Interviewer: What is the target, and where does the binder sit?

Designer: It is a bacterial hydroxylamine reductase, possibly just one domain. The site combines its N-terminal loop, the following helix and an arginine from another loop.

Interviewer: The target sequence is: MVISKYSLIGAILQTYPEAETCFNDMGMHCMSCHMSPRETLEQACMTHGYQVEELVQKLDAFINGEQ

The starting minibinder, 94 residues long, is: SLQRKKEILALLENLKYVSKQLMEKGDITKDEVKFVEDLFELLEKHVEDPDILKLVKKIKKKTLKILRKGSASKKEIKDVVDDFEFIIEKVKAN

A model of the two together, with the target as the first chain:
Amino acid sequence: MVISKYSLIGAILQTYPEAETCFNDMGMHCMSCHMSPRETLEQACMTHGYQVEELVQKLDAFINGEQ
Amino acid sequence: SLQRKKEILALLENLKYVSKQLMEKGDITKDEVKFVEDLFELLEKHVEDPDILKLVKKIKKKTLKILRKGSASKKEIKDVVDDFEFIIEKVKAN
Repeated sequence: MVISKYSLIGAILQTYPEAETCFNDMGMHCMSCHMSPRETLEQACMTHGYQVEELVQKLDAFINGEQ
Repeated sequence: SLQRKKEILALLENLKYVSKQLMEKGDITKDEVKFVEDLFELLEKHVEDPDILKLVKKIKKKTLKILRKGSASKKEIKDVVDDFEFIIEKVKAN
């Protein structure tokens, strides 16, 4: 699955529920309990003061990295 | 560019997800239709290949027509999801 700053959280988590750990590792706790599925990764990072490029790389490695 | 291709593919995945979710939910609001319309407009801004753009415009018209009527049959949902998957594969092959 292709990941970018435009990706919706709901689109990712519907396909890869375990990717929630990537959000938790970035310190985005409680988002997993009340995550807005129509937020983009960019919007979520703006809300929490994180760099979206770091989250995109982490999600891409988790979802598409096999080794 | 590879970055543009990734952005196009992500926007197509978004549209497939949101369109399917709304069509299955029913009772589709004007704000929800606007959200999908805005995603299509952003996608159209990224697509430069005229053959891909033609496919995007075709599915945009089909998807918004279904969303604006406020509900979708199971056949309509499958047809729309299949159309998004076809375009995704075309972009990947491009």

What evidence is there, and how do they meet?

Designer: Nothing is assayed; all structures and effects on binding are a model's predictions. The binder's first helix runs along target residues Val2, Tyr6 to Leu8, Gly10, Ala11 and Gln14, reaching Arg38. Its second helix meets the target's Tyr6, Leu8 and Arg38. Each round edits the parent, meaning the best binder so far.

Interviewer: What does Phe35Tyr do in the second helix?

Designer: It is predicted to be neutral, so the parent stays. Phenylalanine rests against target Leu8 and Arg38, whereas tyrosine, with its added hydroxyl, only grazes them.

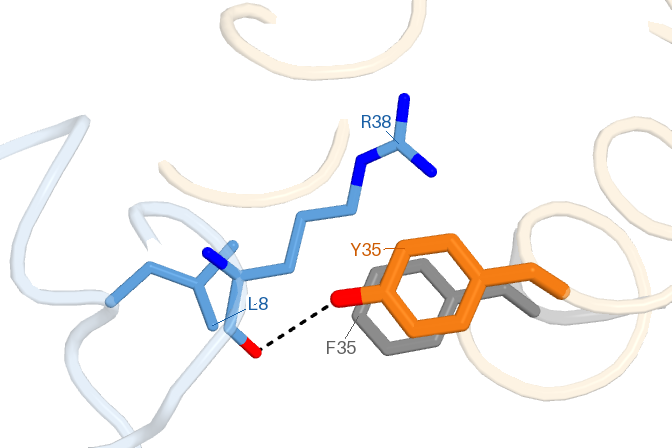
Phe35Tyr beside target Leu8 and Arg38, with the old side chain gray, the new one orange and target residues blue. These views use one predicted model apiece and draw its polar contacts as dashes; the text follows the consensus of the predictions, so the two can differ.

Interviewer: And Tyr17Leu with His46Met, one in each helix?

Designer: Predicted affinity decreases. In the parent, Tyr17 covers target Gly10, Ala11 and Gln14, and His46 meets target Tyr6. The variant cannot be placed reliably, and either ring's removal could be responsible.

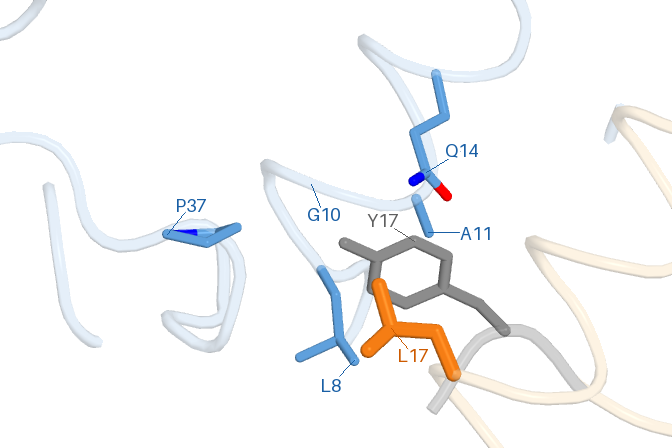
Tyr17Leu near target Gly10, Ala11 and Gln14.

Interviewer: What about Leu11Met in the first helix?

Designer: It is predicted to improve binding and is carried forward. Both side chains lie against target Tyr6, while the binder's His46 loses touch with that ring. Flexible, unbranched methionine may fit the aromatic surface better, though the contacts alone don't explain the gain.

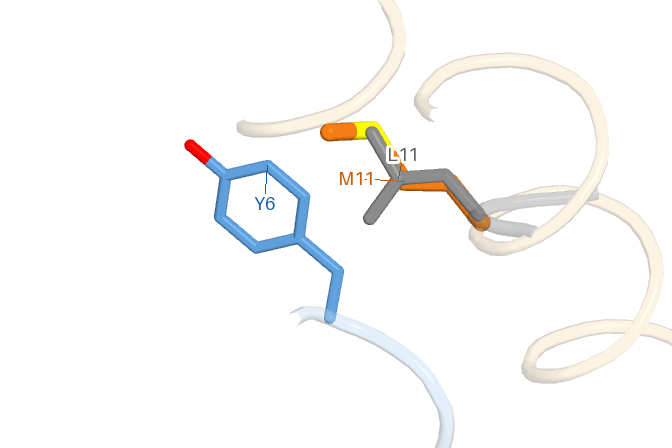
Leu11Met beside target Tyr6.

Interviewer: How do Lys6Met and Glu32Ser fare?

Designer: The predicted effect is strongly negative, with no dependable binding position. Lys6, in the first helix, touches target Val2, and Glu32, in the second, forms a salt bridge with target Arg38 in the starting design. Serine cannot pair charges that way, but its share of the loss is unclear.

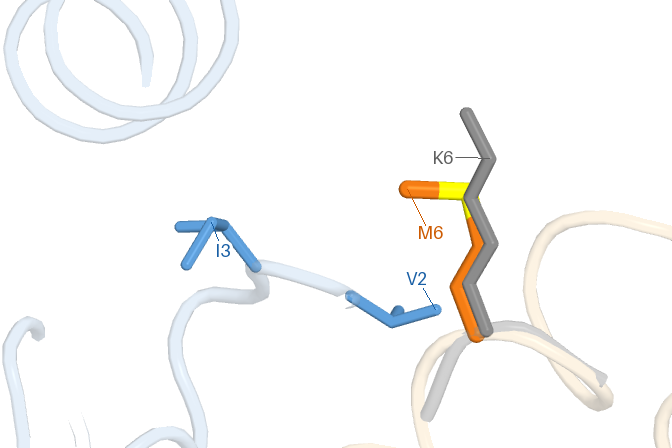
Lys6Met overlaid on the parent's pose, near target Val2 and Ile3.

Interviewer: What happens with Gln21Trp and Leu22Ser in the first helix?

Designer: The pair scores far below the parent. Gln21 hydrogen-bonds to target Arg38 and Leu22 brushes it, while the variant's placement is uncertain. Tryptophan may crowd the arginine, or serine may weaken the helix.

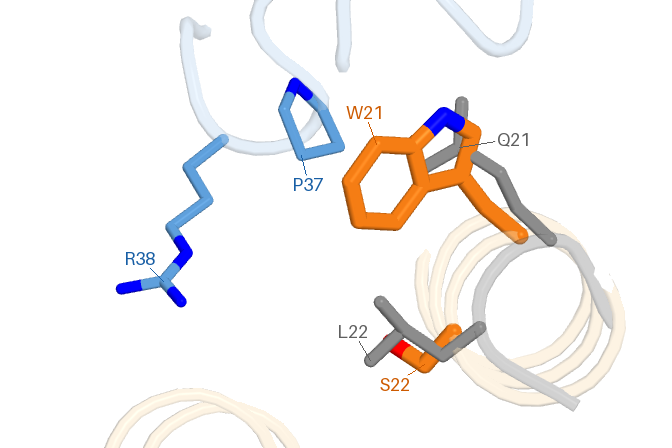
Gln21Trp and Leu22Ser near target Pro37 and Arg38.

Interviewer: And Asn14Leu in the first helix, with Phe35Asp?

Designer: They are predicted to impair binding severely, and no clear arrangement emerges. Asn14 hydrogen-bonds to the target backbone at Tyr6 and Leu8 and nestles against Ser7 and Leu8. Leucine's side chain cannot make those bonds, and aspartate replaces the ring beside target Leu8 with a charge. Either could be costly.

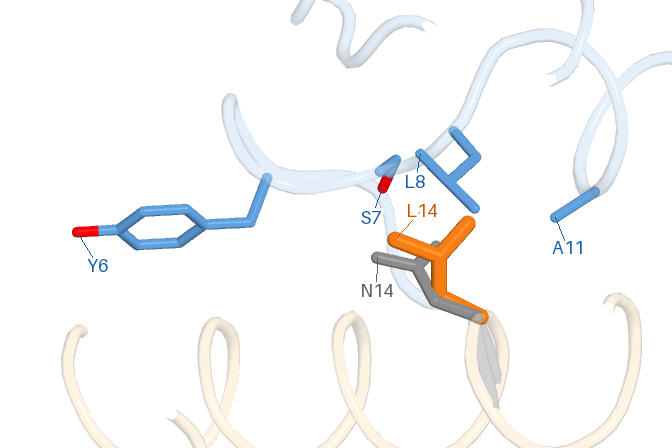
Asn14Leu overlaid on the parent's pose, near target Tyr6, Ser7 and Leu8.

Interviewer: What of Glu13Gln in the first helix and Leu42His in the second?

Designer: Predicted affinity increases, and both join the parent. Glu13 only skims target Met1, but Gln13 lies against target Val2 and hydrogen-bonds to its backbone. An amide can donate a hydrogen bond where a carboxylate cannot, which may explain the gain. His42 keeps leucine's contact with target Tyr6 and could also contribute.

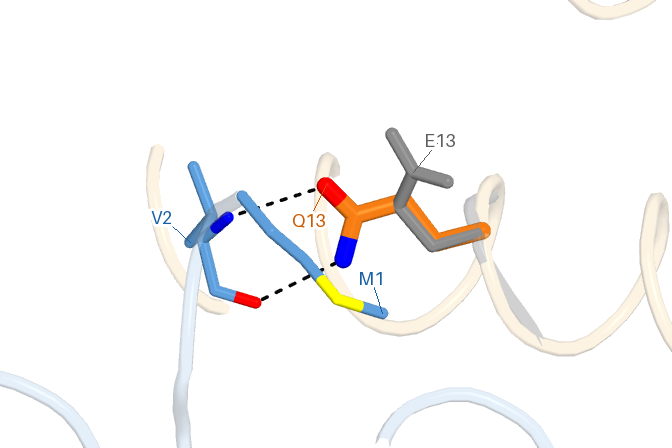
Glu13Gln beside target Met1 and Val2.

Interviewer: How about Gln13Glu with Tyr17Phe?

Designer: That is predicted to be strongly deleterious. Glu13 gives up the backbone bond and packing at target Val2. Phe17 covers the same target residues as tyrosine, but the binder's Phe35 loses contact with target Leu8.

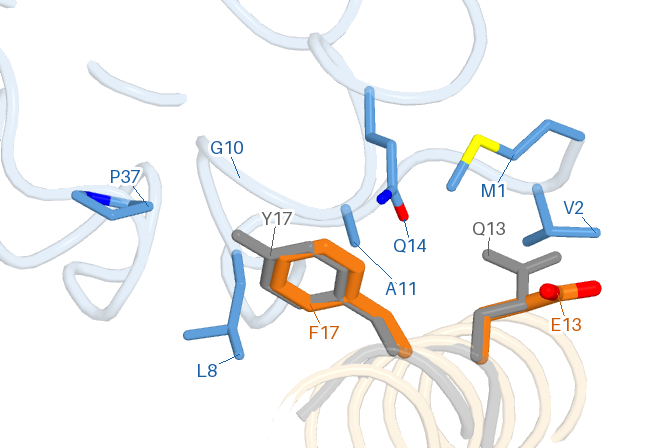
Tyr17Phe and Gln13Glu with target Met1, Val2, Gly10, Ala11 and Gln14.

Interviewer: And Tyr17Phe with Leu22Ile?

Designer: This scores below the parent. Phe17 again keeps tyrosine's contacts, and Ile22 sits more closely against target Arg38 than leucine does. Yet Phe35 again parts from target Leu8, a loss shared by both Phe17 variants that may contribute to their decline.

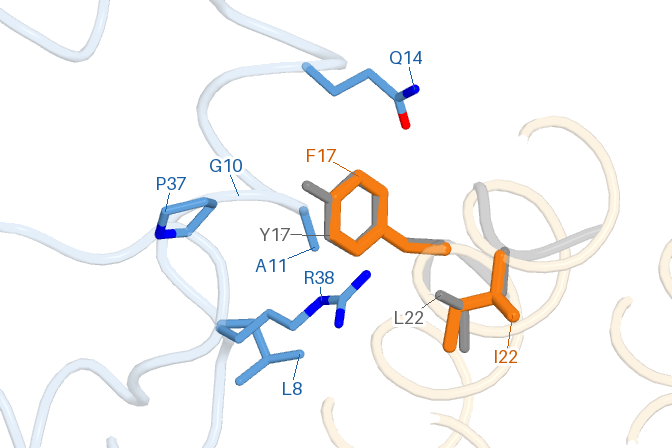
Tyr17Phe and Leu22Ile with target Leu8, Ala11, Gln14 and Arg38.

Interviewer: What do Tyr17Val and Glu32Asp do?

Designer: Their predicted effect is positive, so both are kept. The smaller Val17 lets go of target Gly10 but retains Ala11 and Gln14. Glu32 hardly reaches target Arg38 in this parent, whereas Asp32 forms a salt bridge, and the binder's Leu39 gains contact with target Leu8. Shorter side chains may let the helices settle more snugly, though neither edit is isolated.

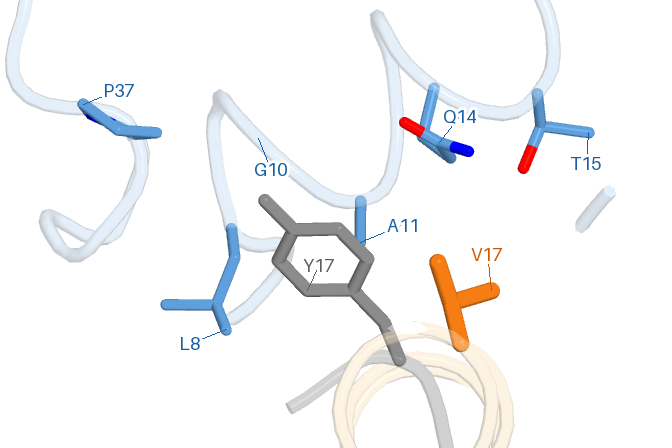
Tyr17Val near target Gly10, Ala11 and Gln14.

Interviewer: What about Glu7Trp in the first helix, with His42Leu?

Designer: Predicted affinity decreases. Tryptophan still meets target Tyr6, but Leu42 has no lasting contact. The binder's Ala10 and Gln21 gain packing against target Tyr6 and Gln14 respectively, while Lys6 and Leu9 leave target Val2, and Met11 leaves Tyr6. The bulky indole may be shifting the first helix.

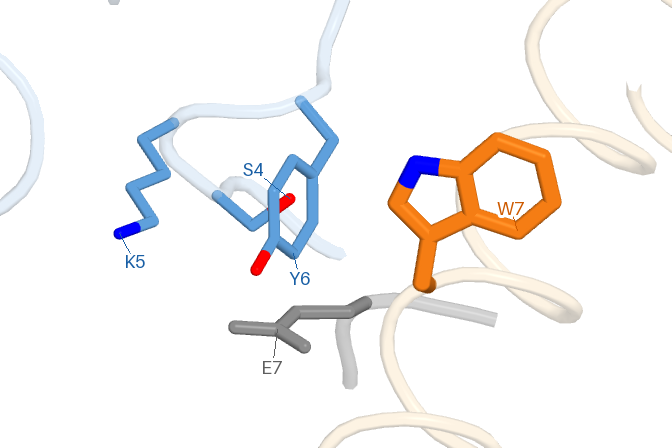
Glu7Trp beside target Ser4, Lys5 and Tyr6.

Interviewer: And Asp31Gln with Phe35Gln, both in the second helix?

Designer: They score far below the parent. Gln31 packs against target Arg38, which aspartate only grazes. Gln35 also touches Arg38 but loses target Leu8, suggesting that a polar amide is a poor substitute for the ring beside that leucine.

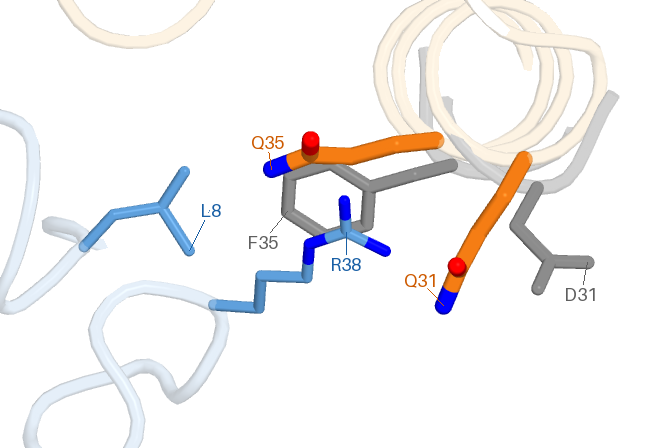
Phe35Gln and Asp31Gln near target Leu8 and Arg38.

Interviewer: How do Glu7Arg and Leu9Val fare in the first helix?

Designer: Predicted affinity decreases sharply. The parent's Glu7 and Leu9 rest on target Tyr6 and Val2 respectively, and the variant finds no convincing placement. The charge reversal could be responsible, as could valine's shorter reach and weaker preference for helices.

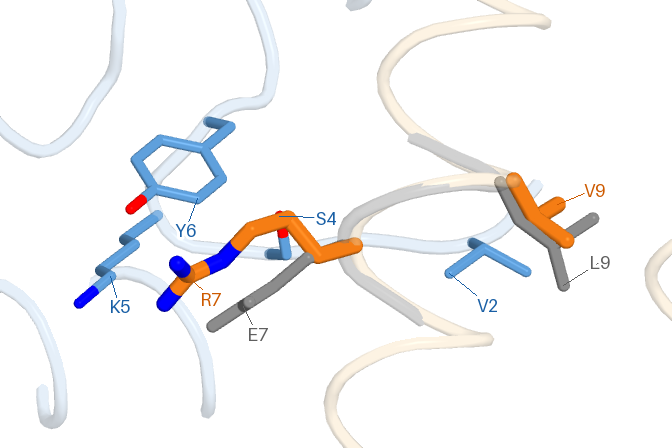
Glu7Arg and Leu9Val overlaid on the parent's pose, near target Val2, Lys5 and Tyr6.

Interviewer: What happens with Phe35Gln and His46Phe?

Designer: The predicted effect is strongly negative. His46 is back against target Tyr6 in this parent, and phenylalanine preserves that contact. Gln35 adds a hydrogen bond to target Arg38 but again abandons Leu8, so the bond apparently doesn't make up for lost nonpolar packing.

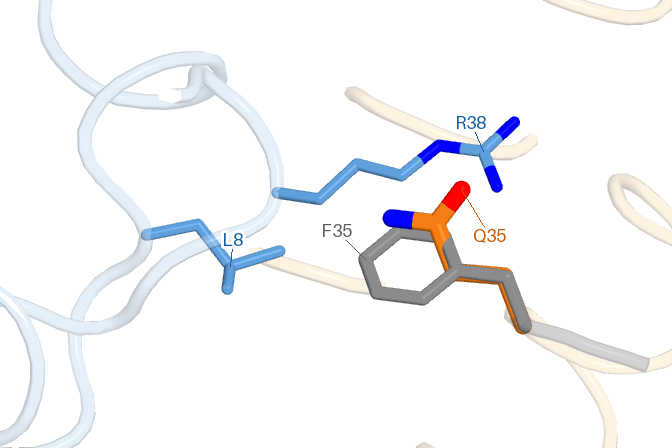
Phe35Gln beside target Leu8 and Arg38.

Interviewer: And Gln13Ser with Asp32Leu?

Designer: They are predicted to impair binding greatly, leaving the binder's position unresolved. Serine may be too short to replace glutamine at target Met1 and Val2, and leucine cannot form aspartate's salt bridge with target Arg38.

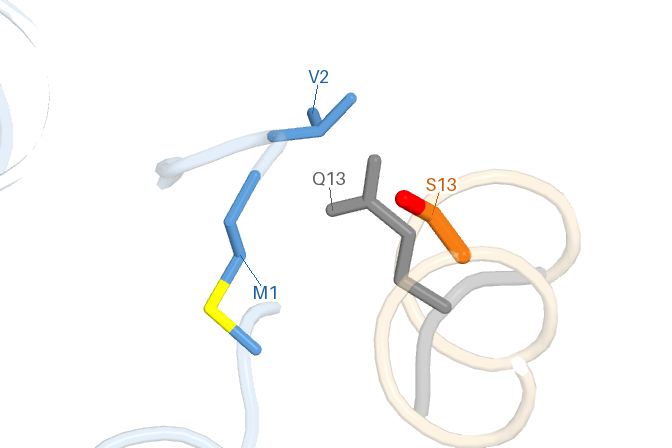
Gln13Ser beside target Met1 and Val2.

Interviewer: What about Val18Leu in the first helix, with Phe35Tyr?

Designer: The pair is predicted to be deleterious. Tyr35 retains the ring's contacts and hydrogen-bonds to the backbone of target Arg38. However, Leu18 loses valine's light touch on target Leu8, and the binder's Leu39 leaves that residue too. Since Phe35Tyr alone is neutral in an earlier parent, Leu18 is the likelier cause, though unproven.

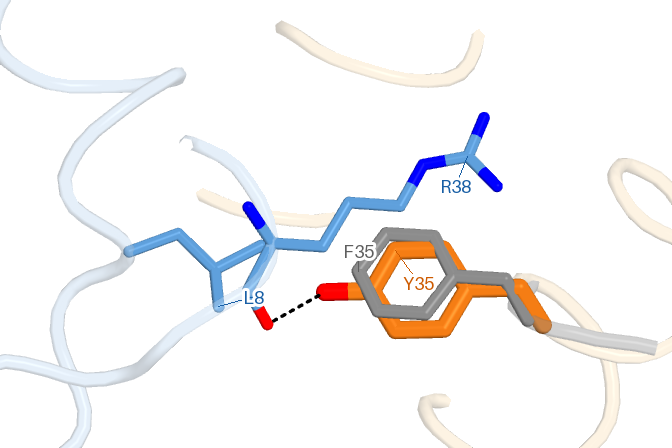
Phe35Tyr near target Leu8 and Arg38.

Interviewer: How do Gln13Glu and His46Lys compare with the parent?

Designer: They score below it. Lys46 keeps the packing on target Tyr6 and adds a hydrogen bond to it. Glu13 holds target Met1 but loses Val2 and its backbone bond, which again points to the amide's value.

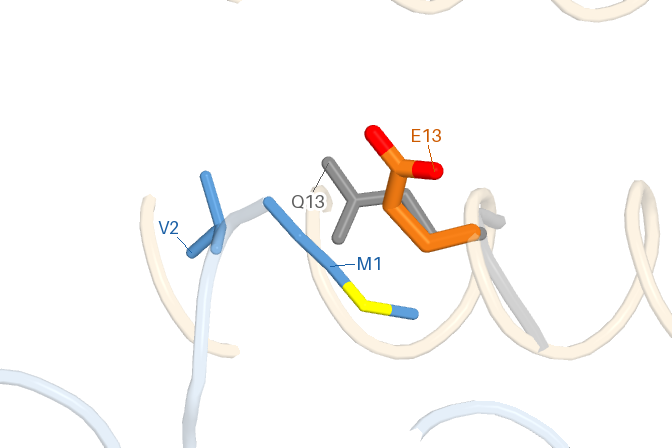
Gln13Glu beside target Met1 and Val2.

Interviewer: And Asp32Gln with Phe35Tyr?

Designer: Predicted affinity decreases steeply, with no trustworthy arrangement of the complex. Glutamine removes the charge that pairs with target Arg38, while tyrosine keeps a ring available for Leu8 and Arg38. The lost charge is the more plausible explanation.

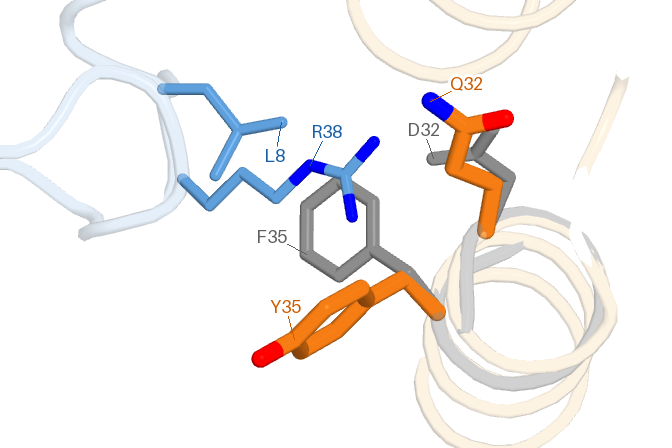
Phe35Tyr and Asp32Gln overlaid on the parent's pose, near target Leu8 and Arg38.

Interviewer: What does Asp32Met do alone?

Designer: It is predicted to be strongly deleterious, and the binder has no settled position. This single edit shows that the prediction depends on Asp32, probably through its salt bridge to target Arg38, which uncharged methionine cannot form.

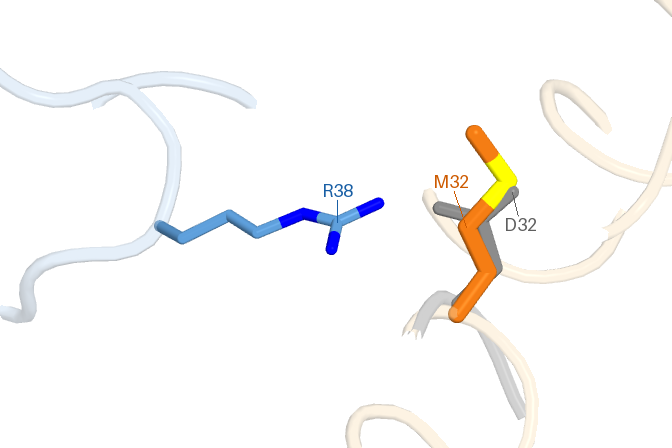
Asp32Met overlaid on the parent's pose, beside target Arg38.

Interviewer: Which design is best overall?

Designer: The one carrying Leu11Met, Glu13Gln, Tyr17Val, Glu32Asp and Leu42His. It scores far above the start, and its interface is predicted with confidence.

Its sequence is: SLQRKKEILAMLQNLKVVSKQLMEKGDITKDDVKFVEDLFEHLEKHVEDPDILKLVKKIKKKTLKILRKGSASKKEIKDVVDDFEFIIEKVKAN

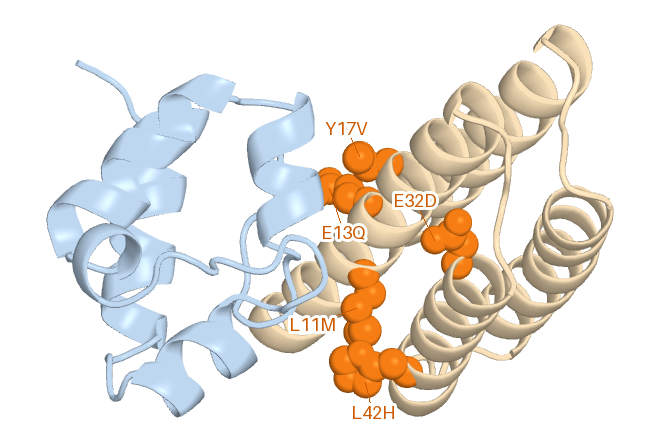
The final complex, with the target pale blue, the binder pale orange and side chains that differ from the start as orange spheres.

Interviewer: So what does this target want from a binder?

Designer: The predictions favor amides that hydrogen-bond to the backbone of the target's N-terminal loop: Gln13 at target Val2, and Asn14 at target Tyr6 and Leu8. They also favor a short acid, Asp32, opposite target Arg38.

Packing surrounds these polar anchors. Aromatic Phe35 and nonpolar Leu39 cover target Leu8, while Lys6 and Leu9 lie against target Val2. Flexible Met11 joins Glu7, His42 and His46 around target Tyr6, and compact Val17 suffices against the target's helix. Many of these preferences come from paired edits, so Met11 and Asp32 have the most direct support.

The predictions argue against an uncharged residue at binder position 32, glutamate or serine at 13, and glutamine or aspartate at 35. They also disfavor variants that gain a contact at the edge of the site while giving up packing on target Val2 or Leu8.